Scientist: Which surface does this minibinder cover on its target, bacterial 5'-methylthioadenosine/S-adenosylhomocysteine nucleosidase?

The target sequence is: MIYIVMALKSEAQAFFDKYKLTKIKLGKYTLYNDETKKIIVSGMGVINAREATQCLINHYDISDEDIYMNIGICGADKQYEIGSLLEIGEVVYKNIHHPFKEHKKSITCVDEAMSEAKYALVDMESYGFLDAVTHSPAIKHFHILKIVSDHFEPQNVTKELAKSLIFKVINDINLLIHKKER

The 94-residue starting binder is: HKTARELFESLQRQIGRMREYIEKWLEKAKNGQDTDLSPEEFEALVRQNIAFILNQFRRWMERNAGTSSGEDKAEQAEYLRRLIEMGRELLEML

Structure prediction before any mutation:
């Protein structure tokens, strides 16, 4: 099973438009579900991502084949093109570095939206997901994927832009998932 | 659908990952490095993860109770006893 944590329904809508997903209830959450994947919409921020990820971990049995993913948009400096799909290997939160994959990008997770070019990559959820999966050592496979949505102009990111950017790379996301199942 | 043996072996691997996780936390604590959890918080987390692993086997036994012979149930009970002992051994590391 592939478990996908996404902050916003607008981000998850890319998967809903691509796949025939059914809604199921899990506590306070709605899951978008098919035979291969379960998508949870967590809400924005570290706490919401942490709680939604933990809810999946607590409710479903864990096997070695299961993959846990955080997928969403990020802000980036101008070295990155808008729409770029990036695999994350380190999350920095409150100036503490949490590496988990070699040779992958570093993202800074922040508690509030950032309108300054202070870091190369910025999001608001990655640490919440990472904290949950790394405190559940039964989990064998997890990944963080981010799509560049803005150059530190978060106010310019619309629901339709977020959906469109993820939809354009959804096949590349699937290829990465299949590569990791090997 | 997994057999009792296949599920036991999978959960044994999960316990192995728990052991490595505990060893890393203990090494950080021993070296005075920053740990994100206090000893009490870490023990509570380890107990929660052990309970989750054991409950995966118990739920499997419940699902298969209607199709299990007495000999099958004895084998399943032995696997569960071994998992419980492995969980106890993990807690003794703390």
């Amino acid at each position: 099973m592939i478990y996908i944590v996404m902050a916003l329904k607008s981000e998850a809508q890319a998967f809903f438009d691509k796949y025939k997903l059914t809604k199921i209830k899990l506590g306070k959450y709605t899951l978008y579900n098919d035979e291969t994947k379960k998508i949870i919409v967590s809400g924005m921020g570290v706490i919401n991502a942490r709680e939604a990820t933990q809810c999946l971990i607590n409710h479903y049995d864990i096997s070695d084949e299961d993959i846990y993913m955080n997928i969403g948009i990020c802000g980036a400096d101008k070295q990155y093109e808008i729409g770029s799909l990036l695999e994350i290997g380190e999350v920095v939160y409150k100036n503490i570095h949490h590496p988990f994959k070699e040779h992958k990008k570093s993202i800074t997770c922040v508690d509030e939206a950032m309108s300054e070019a202070k870091y190369a990559l910025v999001d608001m959820e990655s640490y919440g997901f990472l904290d949950a999966v790394t405190h559940s050592p039964a989990i064998k496979h997890f990944h963080i994927l981010k799509i560049v949505s803005d150059h530190f102009e978060p106010q310019n990111v619309t629901k339709e832009l977020a959906k469109s950017l993820i939809f354009k790379v959804i096949n590349d996301i699937n290829l990465l998932i299949h590569k990791k199942e090997r | 659908h997994k057999t009792a043996r296949e599920l036991f072996e999978s959960l044994q691997r999960q316990i192995g990952r728990m052991r490595e996780y505990i060893e890393k936390w203990l090494e950080k604590a021993k070296n005075g490095q920053d740990t994100d959890l206090s000893p009490e918080e870490f023990e509570a987390l380890v107990r929660q993860n052990i309970a989750f692993i054991l409950n995966q086997f118990r739920r499997w036994m419940e699902r298969n109770a209607g199709t299990s012979s007495g000999e099958d149930k004895a084998e399943q009970a032995e696997y569960l006893r071994r998992l419980i002992e492995m969980g106890r051994e993990l807690l003794e590391m703390l």

Colleague: It covers two stretches where a helix runs into a loop. One includes the target's acidic Asp61 and Asp64, and the other His135, Pro137 and Ala138. All the structures and effects we discuss are computed from models of the interface, not measured.

Scientist: What does the binder mutation Leu37→Phe do?

Colleague: It is predicted to destabilize the complex greatly. Leu37 sits in a binder loop and rests against the target's His135. With phenylalanine, the binder cannot be placed reliably, so crowding by the larger ring is only a guess.

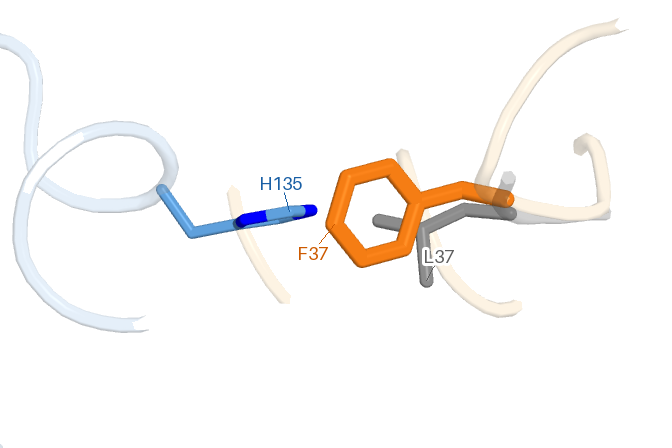
Leu37→Phe beside target His135, overlaid on the earlier pose, with the old side chain gray, the new one orange and target residues blue. These views use one predicted model apiece and draw its polar contacts as dashes; the text counts only contacts that most of the models share.

Scientist: And Tyr21→Ile, in the binder's first helix?

Colleague: The calculation strongly disfavors it. Tyrosine lies against the target's Pro137, and aromatic rings often pair well with proline. Isoleucine lacks that flat face, though there is no trustworthy pose to confirm this explanation. The starting design remains the running best.

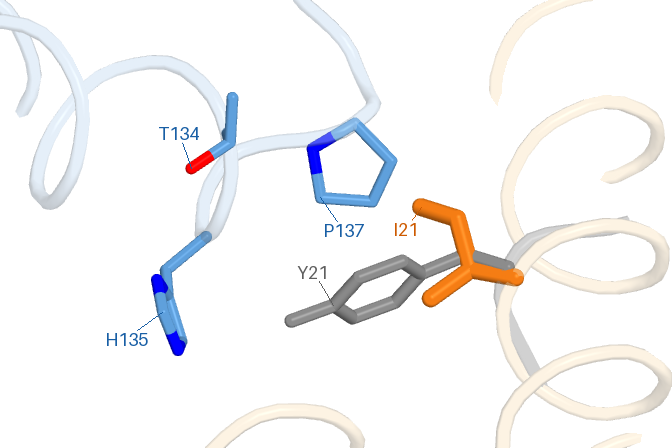
Tyr21→Ile overlaid on the earlier pose, near target Thr134, His135 and Pro137.

Scientist: What about Leu45→Asn, in the second helix?

Colleague: That is expected to enhance affinity greatly, and it joins the running best. Leucine simply leans on the target's His135, whereas asparagine hydrogen-bonds to that residue's backbone. A short amide probably suits the spot because it gives an exposed backbone group a polar partner.

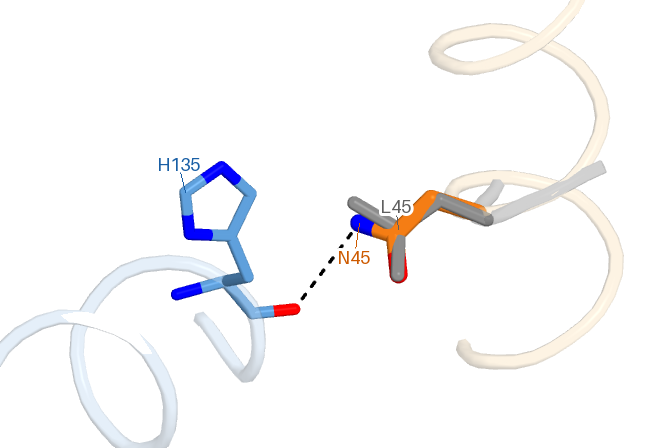
Leu45→Asn beside target His135.

Scientist: With Asn45 in place, how does Phe52→Lys fare on the same helix?

Colleague: It is predicted to stabilize the complex and is carried forward. Phenylalanine contacts the target's Asn58 and Ile62. Lysine still touches Ile62 and adds hydrogen bonds to the backbone of Ile57 and Tyr60, plausibly because carbonyls at a helix end welcome a positive charge. This apparently outweighs two losses: binder Gln56's hydrogen bond to target Ile62, and binder Arg63's salt bridge with target Asp61.

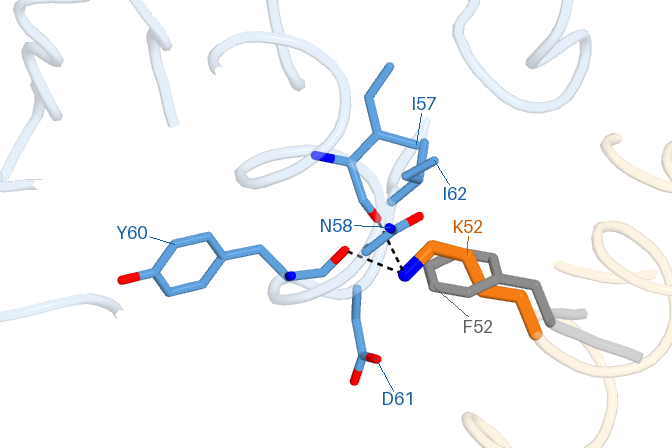
Phe52→Lys among target Ile57, Asn58, Tyr60 and Ile62.

Scientist: The next step combines Arg17→Lys, Leu37→Phe and Gln48→Ile. What happens?

Colleague: A large drop in affinity is expected, and no dependable pose emerges. In the running best, Arg17 on the first helix forms a salt bridge with target Asp64, bonds to the backbone of Pro137 and Ala138, and touches Lys140. Binder Gln48 only grazes target Asn58. Lysine may be unable to span arginine's partners, but Phe37 is already disfavored alone, so the blame cannot be assigned.

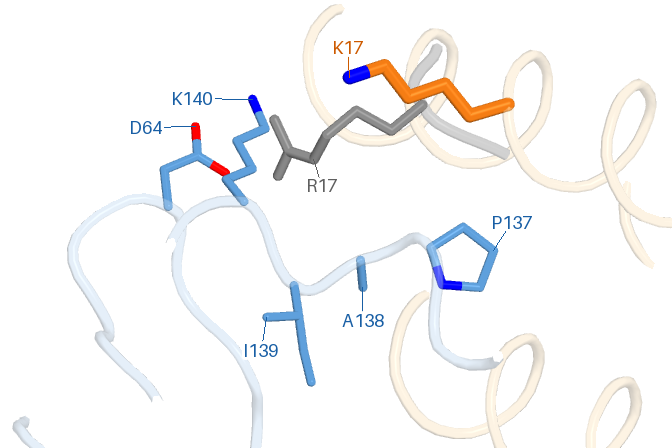
Arg17→Lys with target Asp64, Pro137, Ala138 and Lys140.

Scientist: How does Lys52→Arg compare?

Colleague: Predicted affinity is essentially unchanged, so Lys52 stays. Arginine keeps the backbone bond to target Ile57 and bonds to Asn58, giving up Tyr60 and Ile62, while binder Gln56 regains its bond to the Ile62 backbone. Either long, positive side chain seems to serve.

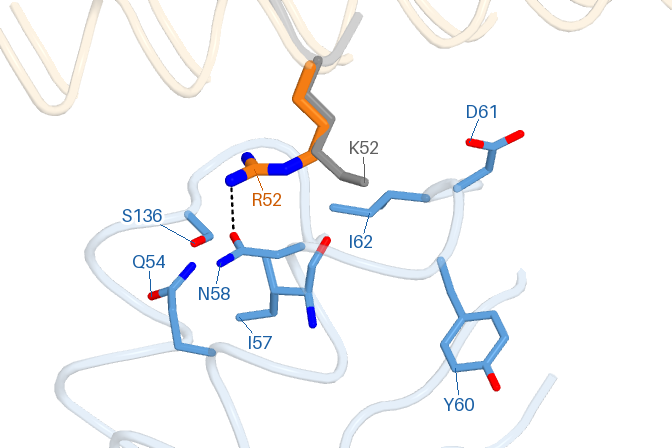
Lys52→Arg among target Ile57, Asn58, Tyr60 and Ile62.

Scientist: What about Gln14→Tyr, Tyr21→Ile and Asp36→Leu together?

Colleague: The set is heavily disfavored by the calculation. On the first helix, Tyr14 trades glutamine's bond to the target's Ile62 backbone for one to Asp64, while Ile21 touches target His135, Ser136 and Pro137. In the binder loop, Leu36 removes a negative charge near target Asp131 and reaches a patch including Val46, Ile47 and Tyr127.

Those contacts look attractive, but binder Arg17 loses its bond to target Ala138, and binder Leu37 and Asn49 both let go of target His135. The new packing may come at the expense of the original grip, though no single mutation can be blamed.

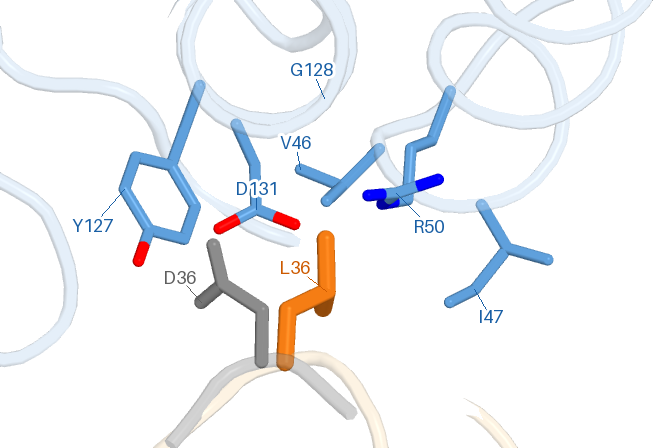
Asp36→Leu near target Val46, Ile47, Arg50, Tyr127 and Asp131, with the old binder overlaid on the new pose.

Scientist: What does Asn45→His do?

Colleague: It is expected to reduce affinity. Histidine keeps the backbone bond to target His135 and adds packing there, but the binder's Leu37 and Asn49 lose their contacts with that residue. The bulkier ring may displace its neighbors, and the running best keeps Asn45.

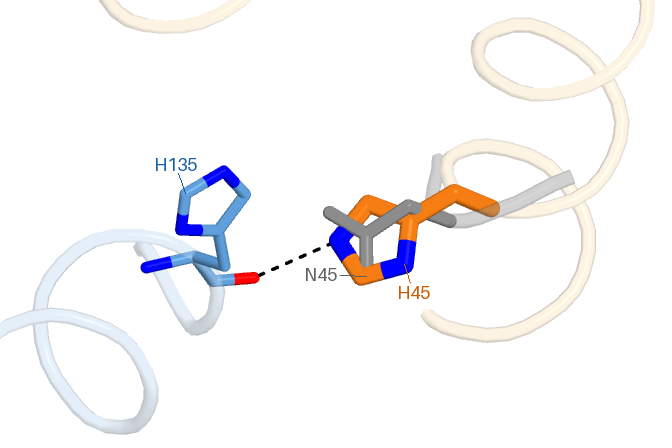
Asn45→His beside target His135.

Scientist: And Met18→Leu, in the first helix?

Colleague: The calculation is about neutral on it, and Met18 stays. Both side chains sit against target Pro137, suggesting that either hydrophobic shape will do. Binder Tyr21 loses its contact with target His135 at no evident cost.

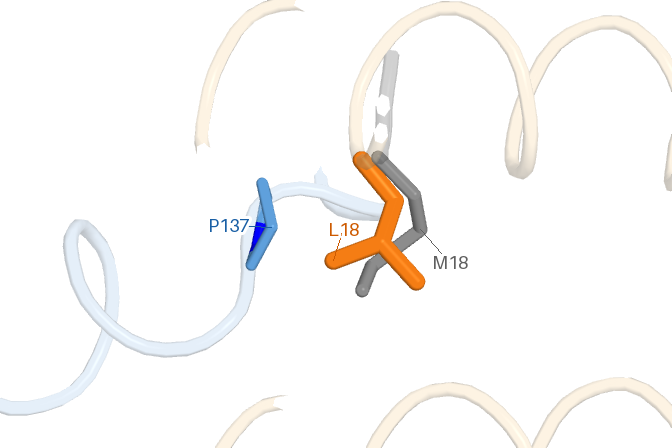
Met18→Leu beside target Pro137.

Scientist: How does a step with Tyr21→Thr, Asn45→Gln and Gln48→Ser turn out?

Colleague: It is predicted to destabilize the complex severely, leaving the binder's placement uncertain. Threonine removes the ring that covers target His135 and Pro137, glutamine lengthens the amide that bonds to the His135 backbone, and serine replaces a marginal contact with Asn58. Losing the ring is a plausible cause, given Tyr21→Ile, but this step does not isolate it.

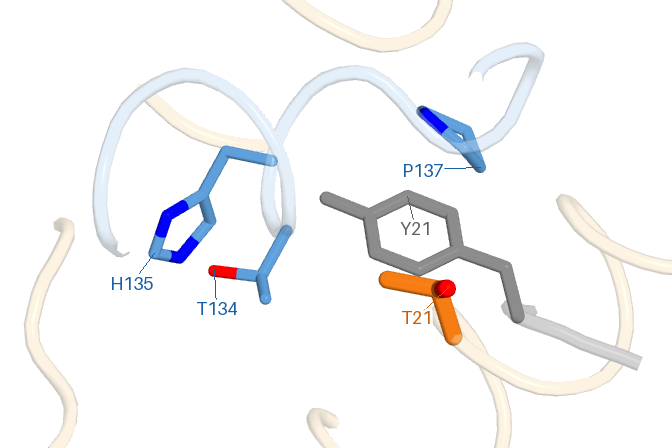
Tyr21→Thr near target Thr134, His135 and Pro137.

Scientist: What about Gln56→Lys, in the second helix?

Colleague: The calculation disfavors it. Glutamine rests against target Asp61, and lysine keeps that contact while adding hydrogen bonds to Ser63 and the backbone of Ile62. The contacts do not explain this result, so extra hydrogen bonds alone are an unreliable guide.

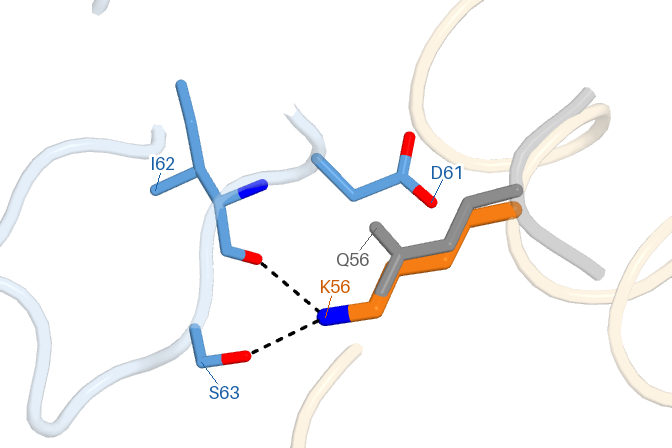
Gln56→Lys with target Asp61, Ile62 and Ser63.

Scientist: And Lys52→Tyr?

Colleague: Expected affinity falls sharply. Tyrosine touches and hydrogen-bonds to target Asn58 but gives up the backbone bonds to Ile57 and Tyr60. Binder Gln56 and Arg63 recover their starting interactions, without making up the difference. With both aromatic residues trailing lysine and arginine, I infer that this site prefers a flexible, positive donor that reaches the target's Ile57 backbone.

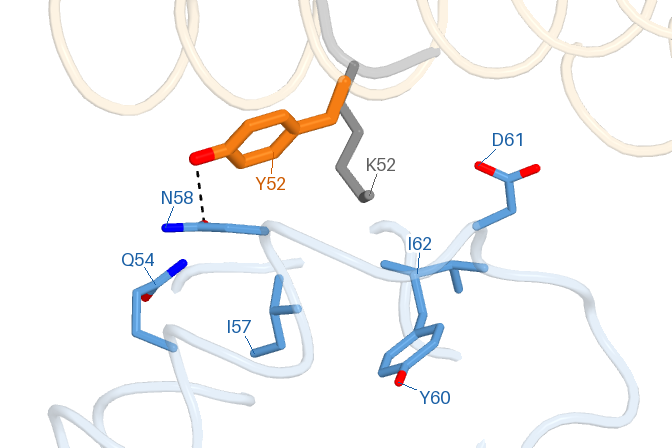
Lys52→Tyr among target Ile57, Asn58, Tyr60 and Ile62.

Scientist: What comes of combining Lys2→His, Arg17→Asp and Gln48→Tyr?

Colleague: Together they are predicted to destabilize the complex greatly. Near the binder's N-terminus, His2 loses lysine's faint contacts with target Ser63 and Glu65, while binder Tyr48 gains a hydrogen bond to target Asn58. Asp17 touches target Pro137 and pairs with Lys140, but forfeits the Asp64 salt bridge and the backbone bonds. Aspartate cannot donate hydrogen bonds as arginine does, which makes it a likely contributor, although untested alone.

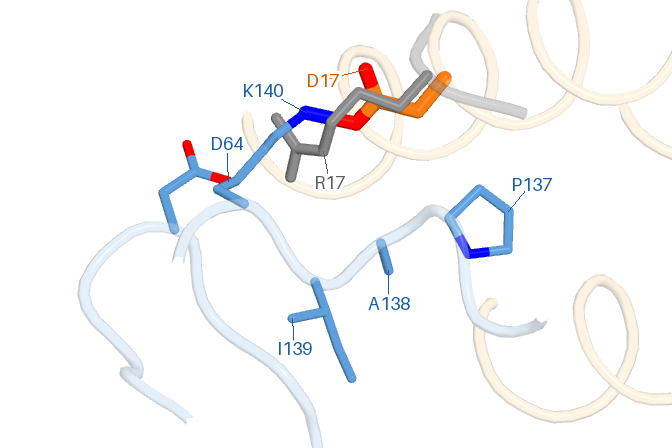
Arg17→Asp with target Asp64, Pro137, Ala138 and Lys140.

Scientist: How about Asn49→Ser, in the second helix?

Colleague: That is strongly disfavored by the calculation. Asparagine hydrogen-bonds to the target's His135 backbone, whereas serine merely brushes Pro137. Serine is polar too, but probably too short to bridge the gap.

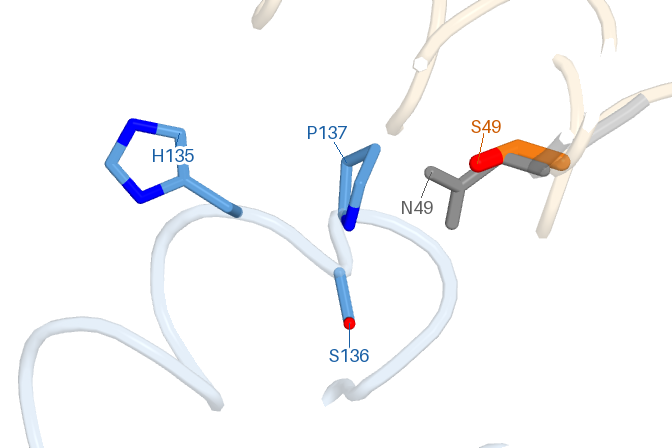
Asn49→Ser near target His135, Ser136 and Pro137.

Scientist: What about Ser10→Glu, Gln56→Arg and Ile84→Glu together?

Colleague: They are expected to enhance affinity, and all three enter the running best. On the first helix, Ser10 has no stable contact, while Glu10 lies against target Ser63 and Asp64 and bonds to the Asp64 backbone, despite the nearby negative charges of Asp64 and Glu65. Binder Arg56 keeps the contact with target Asp61, packs against Ser63, and bonds to Ser63 and the Ile62 backbone. Position 84, on the third helix, has no lasting target contact either way.

Binder Lys2 also gains a salt bridge with target Glu65, and binder Arg17 settles against target Pro137. The credit belongs to the set, especially since lysine at position 56 makes similar bonds and is disfavored.

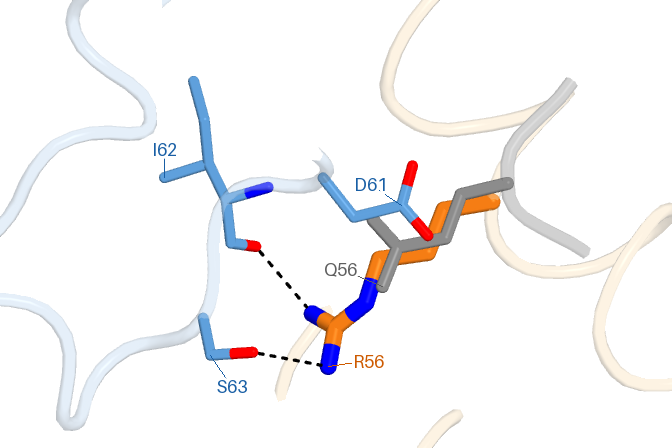
Gln56→Arg with target Asp61, Ile62 and Ser63.

Scientist: Which design ranks highest overall?

Colleague: The one carrying Ser10→Glu, Leu45→Asn, Phe52→Lys, Gln56→Arg and Ile84→Glu. The calculation strongly favors it over the start, and its interface is predicted with confidence.

Its sequence is: HKTARELFEELQRQIGRMREYIEKWLEKAKNGQDTDLSPEEFEANVRQNIAKILNRFRRWMERNAGTSSGEDKAEQAEYLRRLEEMGRELLEML

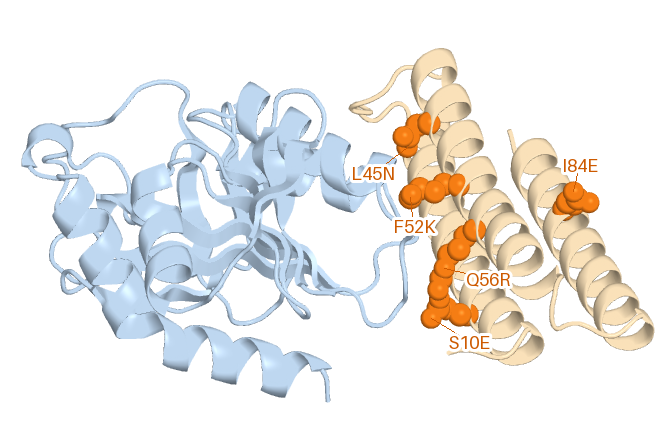
The whole final complex, with the target pale blue, the binder pale orange and side chains that differ from the start as orange spheres.

Scientist: So what does this target want from a binder?

Colleague: The predictions favor side chains that reach its exposed backbone: binder Asn45 and Asn49 for target His135, and lysine or arginine at binder position 52 for target Ile57. They also favor keeping binder Tyr21 and Leu37 against the target's Pro137 and His135, with methionine or leucine at position 18.

The best model also uses binder Gln14 and Arg17 for backbone bonds, and meets the target's acidic loop with Lys2, Arg13, Arg17 and Arg59, though none is tested alone. Binder Glu10, Arg56 and Glu84 are supported only as a group.

On the binder, the predictions argue against aromatic rings at 37 and 52, isoleucine at 21, leucine or histidine at 45, serine at 49 and lysine at 56. More broadly, they disfavor new packing that costs the existing hold on target His135.